# Side-chain replacements in a nanobody against a sedge NADH dehydrogenase

A protein surface that mixes helix, strand and loop poses a varied chemical problem. Its nonpolar groups gain from burial, while its charges and exposed backbone need partners to replace the water they lose. The target here is NADH dehydrogenase from Cyperoideae, possibly a single domain of it, and the binder is a 118-residue nanobody. All structures and binding effects below are computed, and none is measured.

Target sequence: MAWRGNLSKGIKELRFLFCQTSPASSQTRDFVIKNYADLKTKNPKLPILIRECSGVEPQIWARYDMGVERCVRLDGLTAEQINAKLEEMAKAG

Starting nanobody: QVQLVQSGGGLVQAGGSLRLSCAASVRLGSIFFMGWYRQAPGKQRELVADIFDNGIINYADSGKGRFTISRDNAKNTVYLQMNRLKPEDTAVYYCHASVLSREGEEAWGQGTQVTVSS

Predicted complex (target, then binder):
């Protein structure tokens, strides 16, 4: 994934929010389990935080320059679709 | 804030074994995953092994079959058993954890040198 090495060029902090037990978060948990090491290895200085938010639909937040933040909601998405959303967020910076 | 305290490491001859330990300041039940990365001089930090709260384990190919990650919930500690060590395993080894909480947090241990001599 060539775009993954460029995450930290635009994104200053990445946050995954989900409920650990909710079925709606299962695809997001699966994405994180399978992909976190690659993202961290390619962007070692990029904070990638995994947050538990009971009762909250799964979400990705990216913080960019000048305090700008963007949110993408992940409910109903497969792990592959979540990957595509992250790529879109990486290119938005 | 989570603290990770590493122990183990050191100098060993090729073919030998070492066991690394990483004790967490919080219960392992609040940790989404813990694992080990390593970094040789001039190289990118790379995954060695990690273990998730649901028991899933990932091993990097470089240590597969020689390294074993395990956890002891009672001691809040994760171990990396490294067998049949090679000079190529020489690196600083870092424990890493991701805490699944309202704030979210990741932490690195202080690092421990592993040196494998021929």
């Amino acid at each position: 994934m060539a775009w993954r090495g460029n995450l930290s060029k635009g994104i200053k902090e990445l946050r995954f929010l989900f409920c650990q037990t909710s079925p709606a978060s299962s695809q997001t948990r699966d994405f994180v389990i399978k992909n976190y090491a690659d993202l961290k290895t390619k962007n070692p200085k990029l904070p990638i935080l995994i947050r538990e938010c009971s009762g909250v639909e799964p979400q990705i937040w990216a913080r960019y320059d000048m305090g700008v933040e963007r949110c993408v909601r992940l409910d109903g998405l497969t792990a592959e679709q979540i990957n595509a959303k992250l790529e879109e967020m990486a290119k938005a910076g | 804030q989570v603290q990770l305290v590493q122990s183990g490491g050191g100098l060993v001859q090729a073919g030998g074994s070492l066991r690394l330990s990483c004790a967490a300041s919080v219960r392992l039940g609040s940790i989404f995953f813990m694992g080990w990365y390593r970094q040789a001089p001039g190289k990118q930090r790379e995954l060695v092994a990690d273990i998730f709260d649901n028991g899933i384990i990932n091993y990097a190919d470089s240590g597969k079959g020689r390294f074993t990650i395990s956890r002891d919930n009672a001691k809040n500690t994760v171990y990396l058993q490294m067998n049949r060590l090679k000079p190529e395993d020489t690196a600083v080894y870092y424990c890493h954890a991701s805490v699944l909480s309202r704030e979210g947090e990741e932490a690195w241990g202080q690092g421990t040198q592993v040196t494998v001599s021929s």

Numbering is sequential along each chain and follows no antibody scheme. Replacements are always in the binder. Each candidate is made from the template, the best design so far, and compared with it.

## The binding loops

Candidate 1 carries L100R and R102P in CDR3. The starting design has no reliable pose, so neither original residue has assignable contacts. The pair is predicted to make the binder less sticky toward the target. The pose remains uncertain, leaving no contacts to explain the decline.

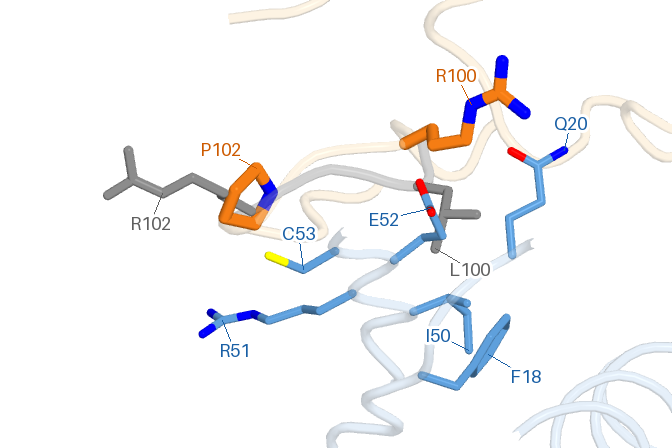
L100R and R102P near target I50, R51 and E52, with old side chains gray, new ones orange and target residues blue. Dashes in these pictures mark polar contacts in a single prediction; the text counts only contacts that most of the models share.

Candidate 2 carries F52R in CDR2, where the phenylalanine likewise has no defined partner. The modelled complex appears far more stable, and this becomes the template. A defined pose emerges, with R52 hydrogen-bonded to the backbone of target I33. A polar group able to engage this helix may help settle the nanobody in one orientation.

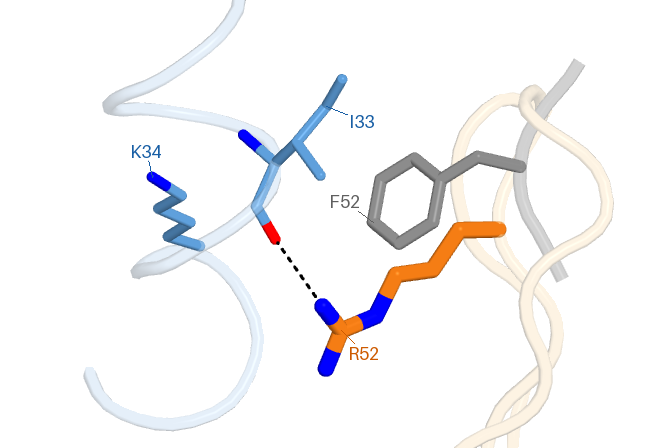
F52R beside target I33 and K34.

Candidate 3 combines L100T and S101P. L100 lies against target F18, Q20, I50 and E52, while S101 shares a backbone hydrogen bond with target E52. The predicted effect on binding is about neutral, and the template stays. T100 keeps only target I50, P101 has no persistent partner, and binder R52 and D53 lose hydrogen bonds. New packing by binder F32, F33 and Y37 may compensate.

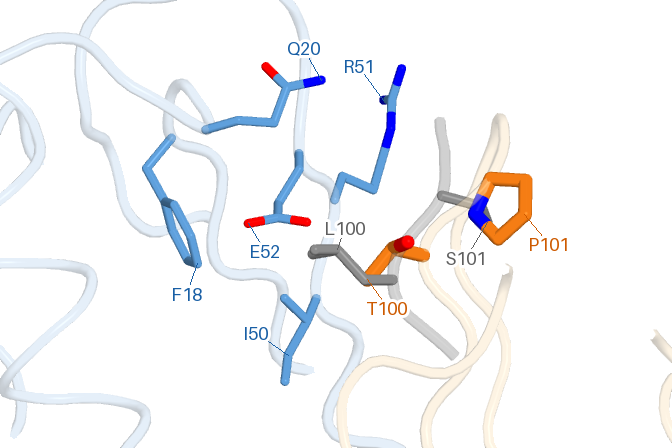
L100T and S101P with target F18, Q20, I50 and E52.

Candidate 4 pairs F33I in CDR1 with L100I. F33 rests on target Y36 and A37, and L100 on target F18, Q20, I50 and E52. The pair renders the binder stickier in the prediction, and both replacements are carried forward. Binder I33 retains target Y36, and I100 retains all of leucine's partners. Binder Y37 gains packing against target K40, and binder R52 against target I33, although D53 loses its hydrogen bond to target Q20. The smaller residue at 33 may let the helix seat better, but neither replacement is tested alone.

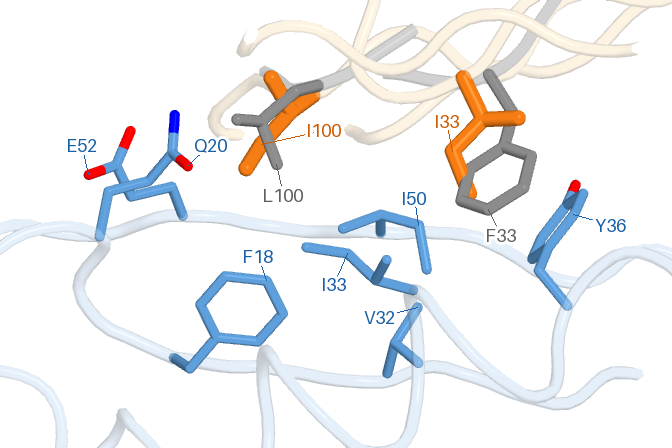
L100I and F33I with target F18, Y36 and I50.

## The helix face and adjoining strand

Candidate 5 introduces D53Y and S98L. D53 forms a salt bridge with target R29, and S98 touches target Y36. The computed complex appears much less stable than the template's. Y53 trades the salt bridge for packing against target I33, and L98 reaches target I50 as well as Y36. Binder H96 gains a hydrogen bond to target Y36 but leaves K40, and binder W108 loses target P44. Leucine may be bulky enough to displace these neighbors.

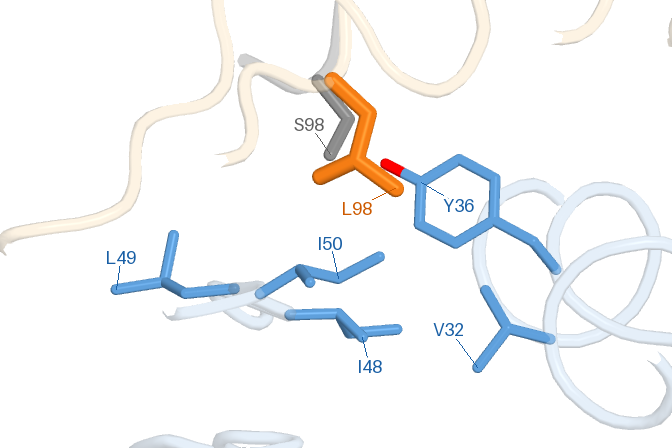
S98L among target V32, Y36 and I50.

Candidate 6 introduces L28D and S98V. L28 has no lasting target contact, and S98 again touches target Y36. The pair is predicted to stabilize binding and enters the template. D28 also makes no steady contact, while V98 spans target Y36 and I50 with no losses elsewhere. Valine plausibly fills the space between helix and strand without crowding it, though D28 could contribute indirectly.

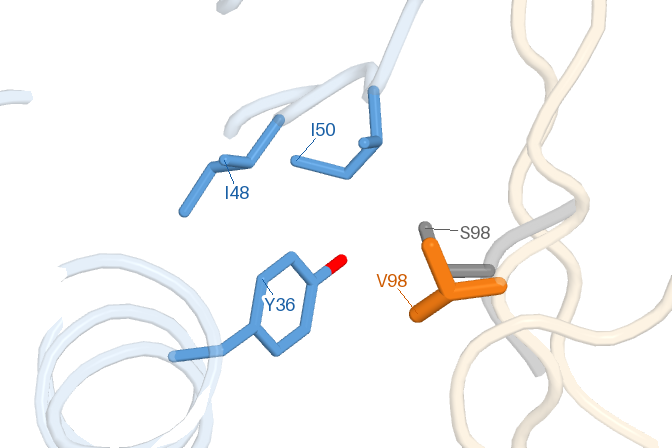
S98V with target Y36, I48 and I50.

Candidate 7 carries R102Y and G104M. The backbone of R102 hydrogen-bonds to target R51, and G104 only grazes target L49, I50 and R51. The binder is predicted to be far less sticky. No reliable pose remains, so the cause is uncertain. Replacing glycine could crowd the strand or restrict the turn of CDR3, and the tyrosine may also be costly.

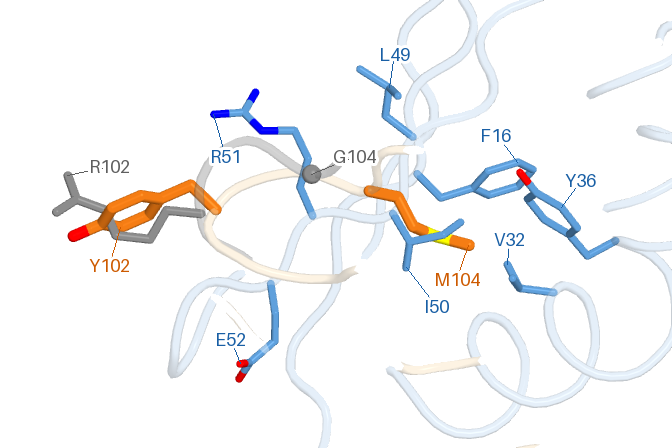
G104M and R102Y laid onto the template's pose near target L49, I50 and R51.

Candidate 8 combines S101K with R102Y, at residues whose backbones bond to target E52 and R51, respectively. The modelled complex again appears much less stable. Y102 keeps its bond, but K101 loses the other and only brushes the strand. That loss is an incomplete explanation, since candidate 3 tolerates it. R102Y, shared with candidate 7, is also suspect.

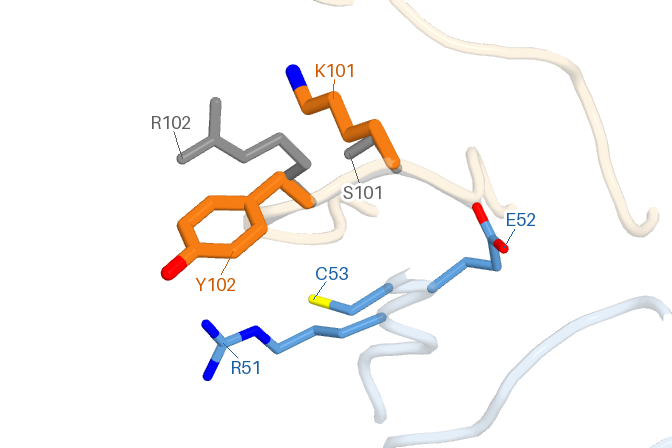
R102Y and S101K beside target R51, E52 and C53.

Candidate 9 carries N54E and V98Y. N54 lies at the fringe of target R29 and I33, while V98 sits against target Y36 and I50. The computed verdict is strongly destabilizing. The pose becomes uncertain, possibly because tyrosine exceeds the space that valine fills.

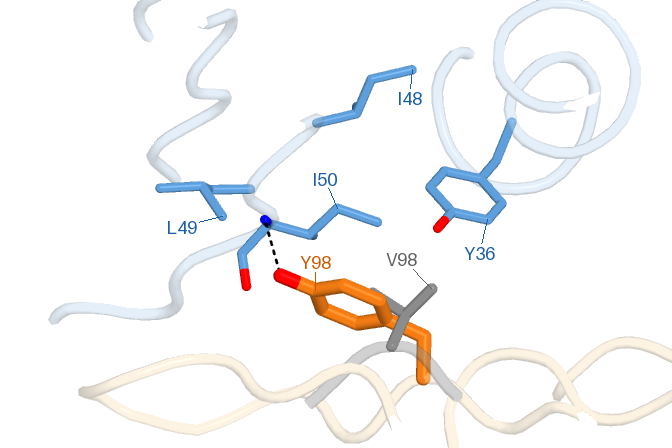
V98Y with target Y36, I48 and I50.

Candidate 10 alters the same two contacts with N54I and V98R. Predicted stickiness falls sharply. Again no dependable pose is found. Arginine would bring both length and charge into a largely nonpolar space, although position 54 could share the blame in both candidates.

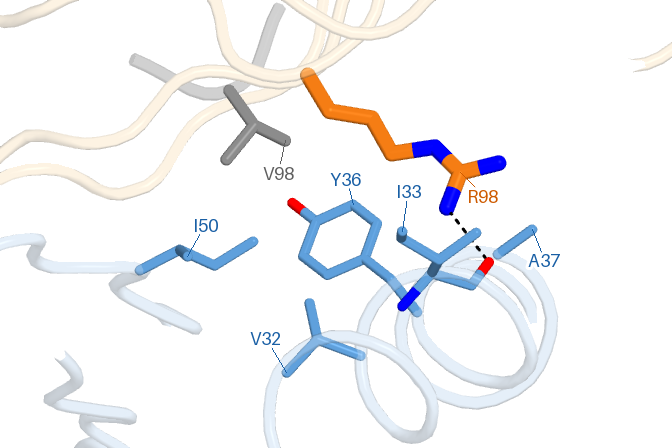
V98R among target V32, Y36 and I50.

Candidate 11 carries R52Y and D53N. R52 packs against target I33 and bonds to its backbone, and D53 pairs with target R29. The modelled complex appears about as stable as the template's, which is retained. Y52 reproduces both of arginine's interactions, N53 hydrogen-bonds to target Q20, and binder F32 loses target R29. Position 52 therefore seems to need a hydrogen-bonding group more than a charge: tyrosine has one, and the original phenylalanine does not.

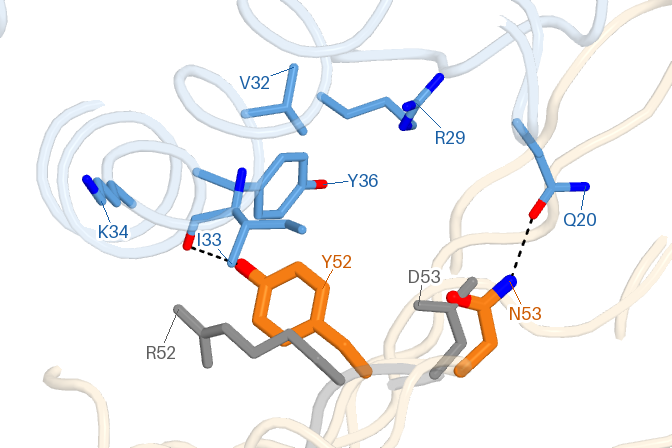
R52Y and D53N with target Q20, R29 and I33.

Candidate 12 introduces H96F and V98F. H96 contacts target Y36 and K40, and V98 contacts target Y36 and I50. The pair is predicted to be highly destabilizing. With no trustworthy pose, crowding around target Y36 is only an inference, but it fits the other large residues tried at 98.

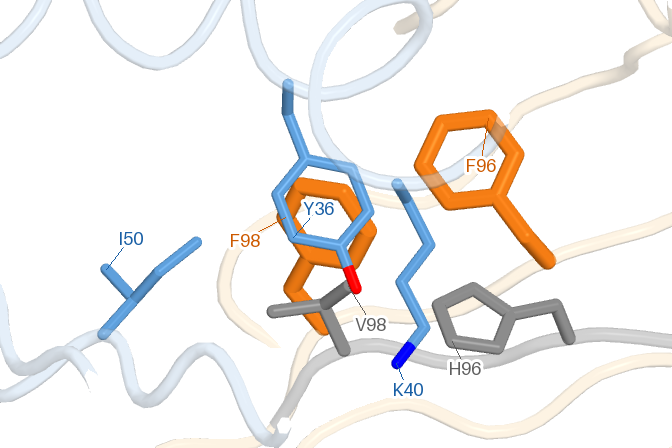
V98F and H96F with target Y36, K40 and I50.

Candidate 13 pairs V98I with E103L. V98 bridges target Y36 and I50, and E103 forms a salt bridge with target R51. The binder becomes far less sticky in the model. I98 keeps valine's partners, while L103 bonds to target R51 only through its backbone. Binder R102 and E106 lose hydrogen bonds to the strand, and H96 shifts as in candidate 5. Even one extra carbon at 98 may disturb the fit, though the lost salt bridge confounds this reading.

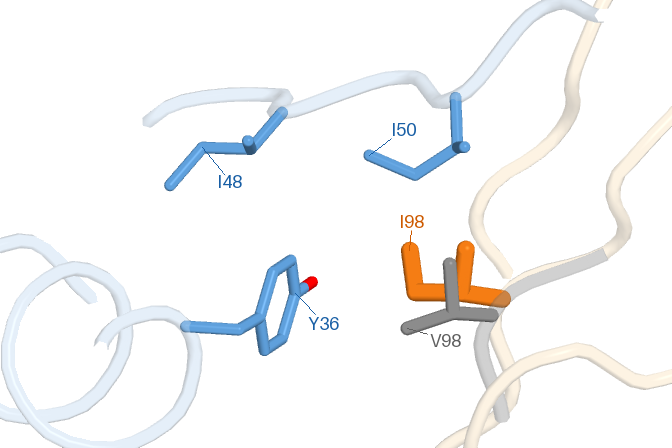
V98I with target Y36, I48 and I50.

## The strand surface and its margins

Candidate 14 combines D53Y with I100Q. D53 pairs with target R29, and I100 covers target F18, Q20, I50 and E52. The computed complex appears about equally stable, so the template stays. Y53 meets target I33. Q100 preserves much of the packing and hydrogen-bonds to target Q20 and the F18 backbone, and binder S30 also bonds to Q20. These gains may offset the lost salt bridge and binder F32's loss of target R29 and I50. The tolerance of D53Y here points toward S98L as the problem in candidate 5.

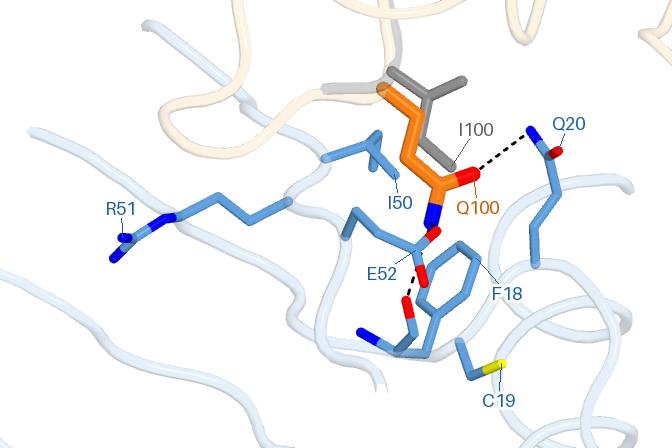
I100Q with target F18, Q20, I50 and E52.

Candidate 15 carries R102Y and E106W. R102 bonds through its backbone to target R51, while E106 forms a salt bridge with target K40 and hydrogen bonds to target Y36 and the I48 backbone. The predicted verdict is strongly destabilizing. Y102 keeps its bond and adds packing against target C53. W106 rests on target P47 and L49 but makes none of glutamate's polar interactions. Losing that network is a plausible cause, although every candidate with R102Y fares badly.

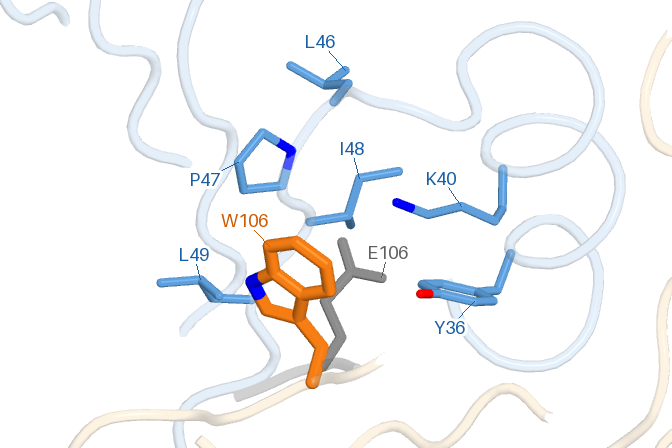
E106W with target Y36, K40, P47, I48 and L49.

Candidate 16 introduces N54G and E103D. N54 skims target R29 and I33, and E103 is salt-bridged to target R51. The pair is predicted to make the binder stickier and joins the template. G54 has no steady contact, D103 only grazes target L49 and R51, and binder F32 loses target R29. The contacts do not explain the gain; both residues may instead favor the turns in their loops.

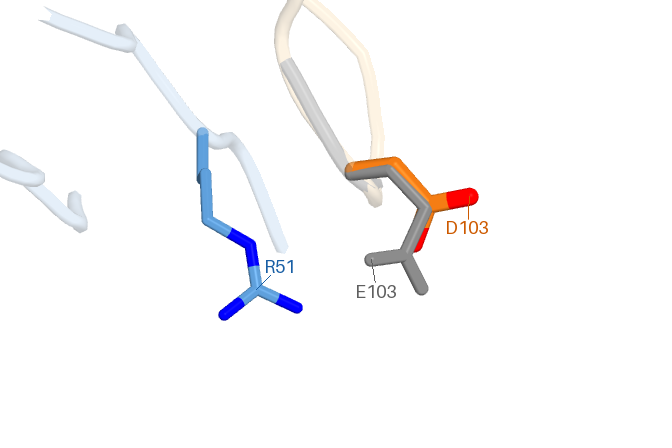
E103D beside target R51.

Candidate 17 carries I100M and D103L. I100 covers target F18, Q20, I50 and E52, while D103 is marginal to target L49 and R51. The modelled complex appears about as stable as the template's, and neither replacement is kept. M100 adds target R51 to isoleucine's partners, a backbone bond to that residue passes from binder R102 to L103, and binder F32 trades target I50 for Q20. These exchanges seem to balance. The tolerance of L103 also strengthens the case against V98I in candidate 13.

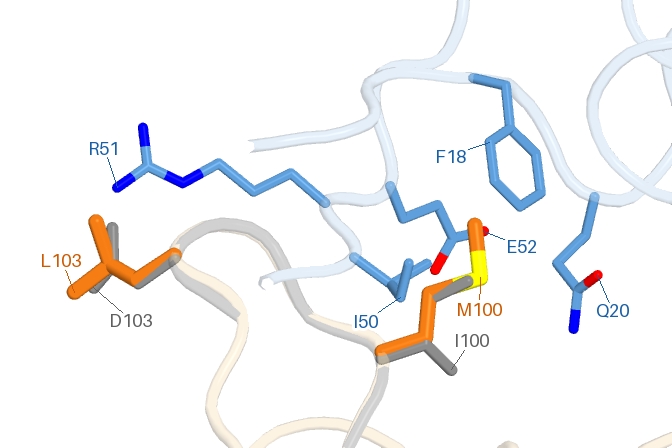
I100M and D103L with target F18, I50, R51 and E52.

Candidate 18 combines F32Y and I100Y. F32 lies against target F18, I33 and I50, sharing F18 and I50 with I100. The pair is predicted to destabilize binding. Y32 keeps the same partners, Y100 adds packing against target R51 and hydrogen bonds to the target backbone at F18 and Q20, and D103 bonds to target R51 through its own backbone. The added contacts do not account for the decline, which may reflect crowding or the cost of burying hydroxyl groups.

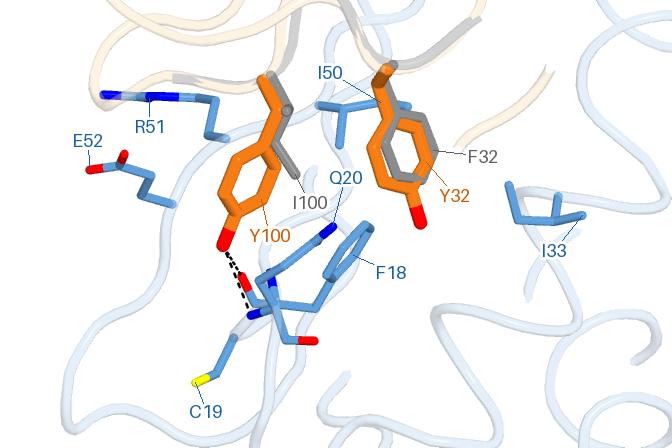
I100Y and F32Y with target F18, Q20, I33 and I50.

## The assembled interface

Candidate 16 is the best design overall, carrying L28D, F33I, F52R, N54G, S98V, L100I and E103D. Its predicted binding is far better than that of the start, and its modelled interface is well defined.

Final nanobody: QVQLVQSGGGLVQAGGSLRLSCAASVRDGSIFIMGWYRQAPGKQRELVADIRDGGIINYADSGKGRFTISRDNAKNTVYLQMNRLKPEDTAVYYCHAVVISRDGEEAWGQGTQVTVSS

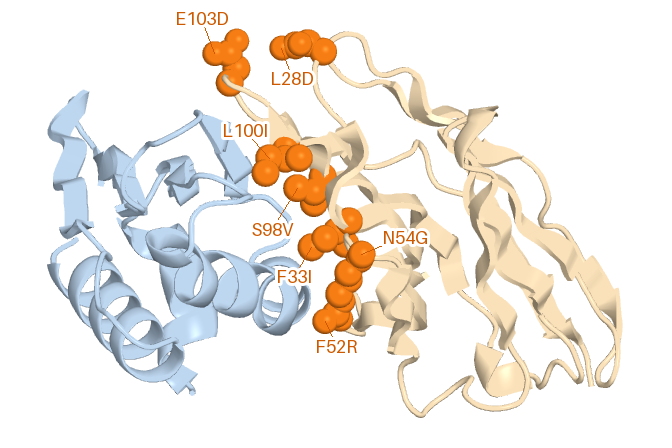
The final complex, with the target pale blue, the binder pale orange and side chains that differ from the start as orange spheres.

The predictions favor a binder that spans the target's helix and neighboring strands with compact nonpolar side chains. Binder F32 and I100 cover target F18 and I50, while binder I33, H96 and V98 surround target Y36. Framework residues extend the surface, with L47 on target A37, Y37 on target K40 and T41, and W108 on target K40 and P44.

Polar interactions complete the fit. Position 52 favors a side chain that can bond to the backbone of target I33, and arginine or tyrosine serves. The backbones of binder S101 and R102 engage the strand, and binder E106 links target K40 with the I48 backbone. The salt bridges from positions 53 and 103 appear dispensable, and position 100 accommodates methionine or glutamine in the pairs tried.

The predictions chiefly disfavor anything larger than valine at 98 and tyrosine at 102. They also caution against bulk at 104, tryptophan at 106, and tyrosines at both 32 and 100. Each of these warnings rests on paired replacements, but together they suggest that this target rewards a close fit more than additional contacts.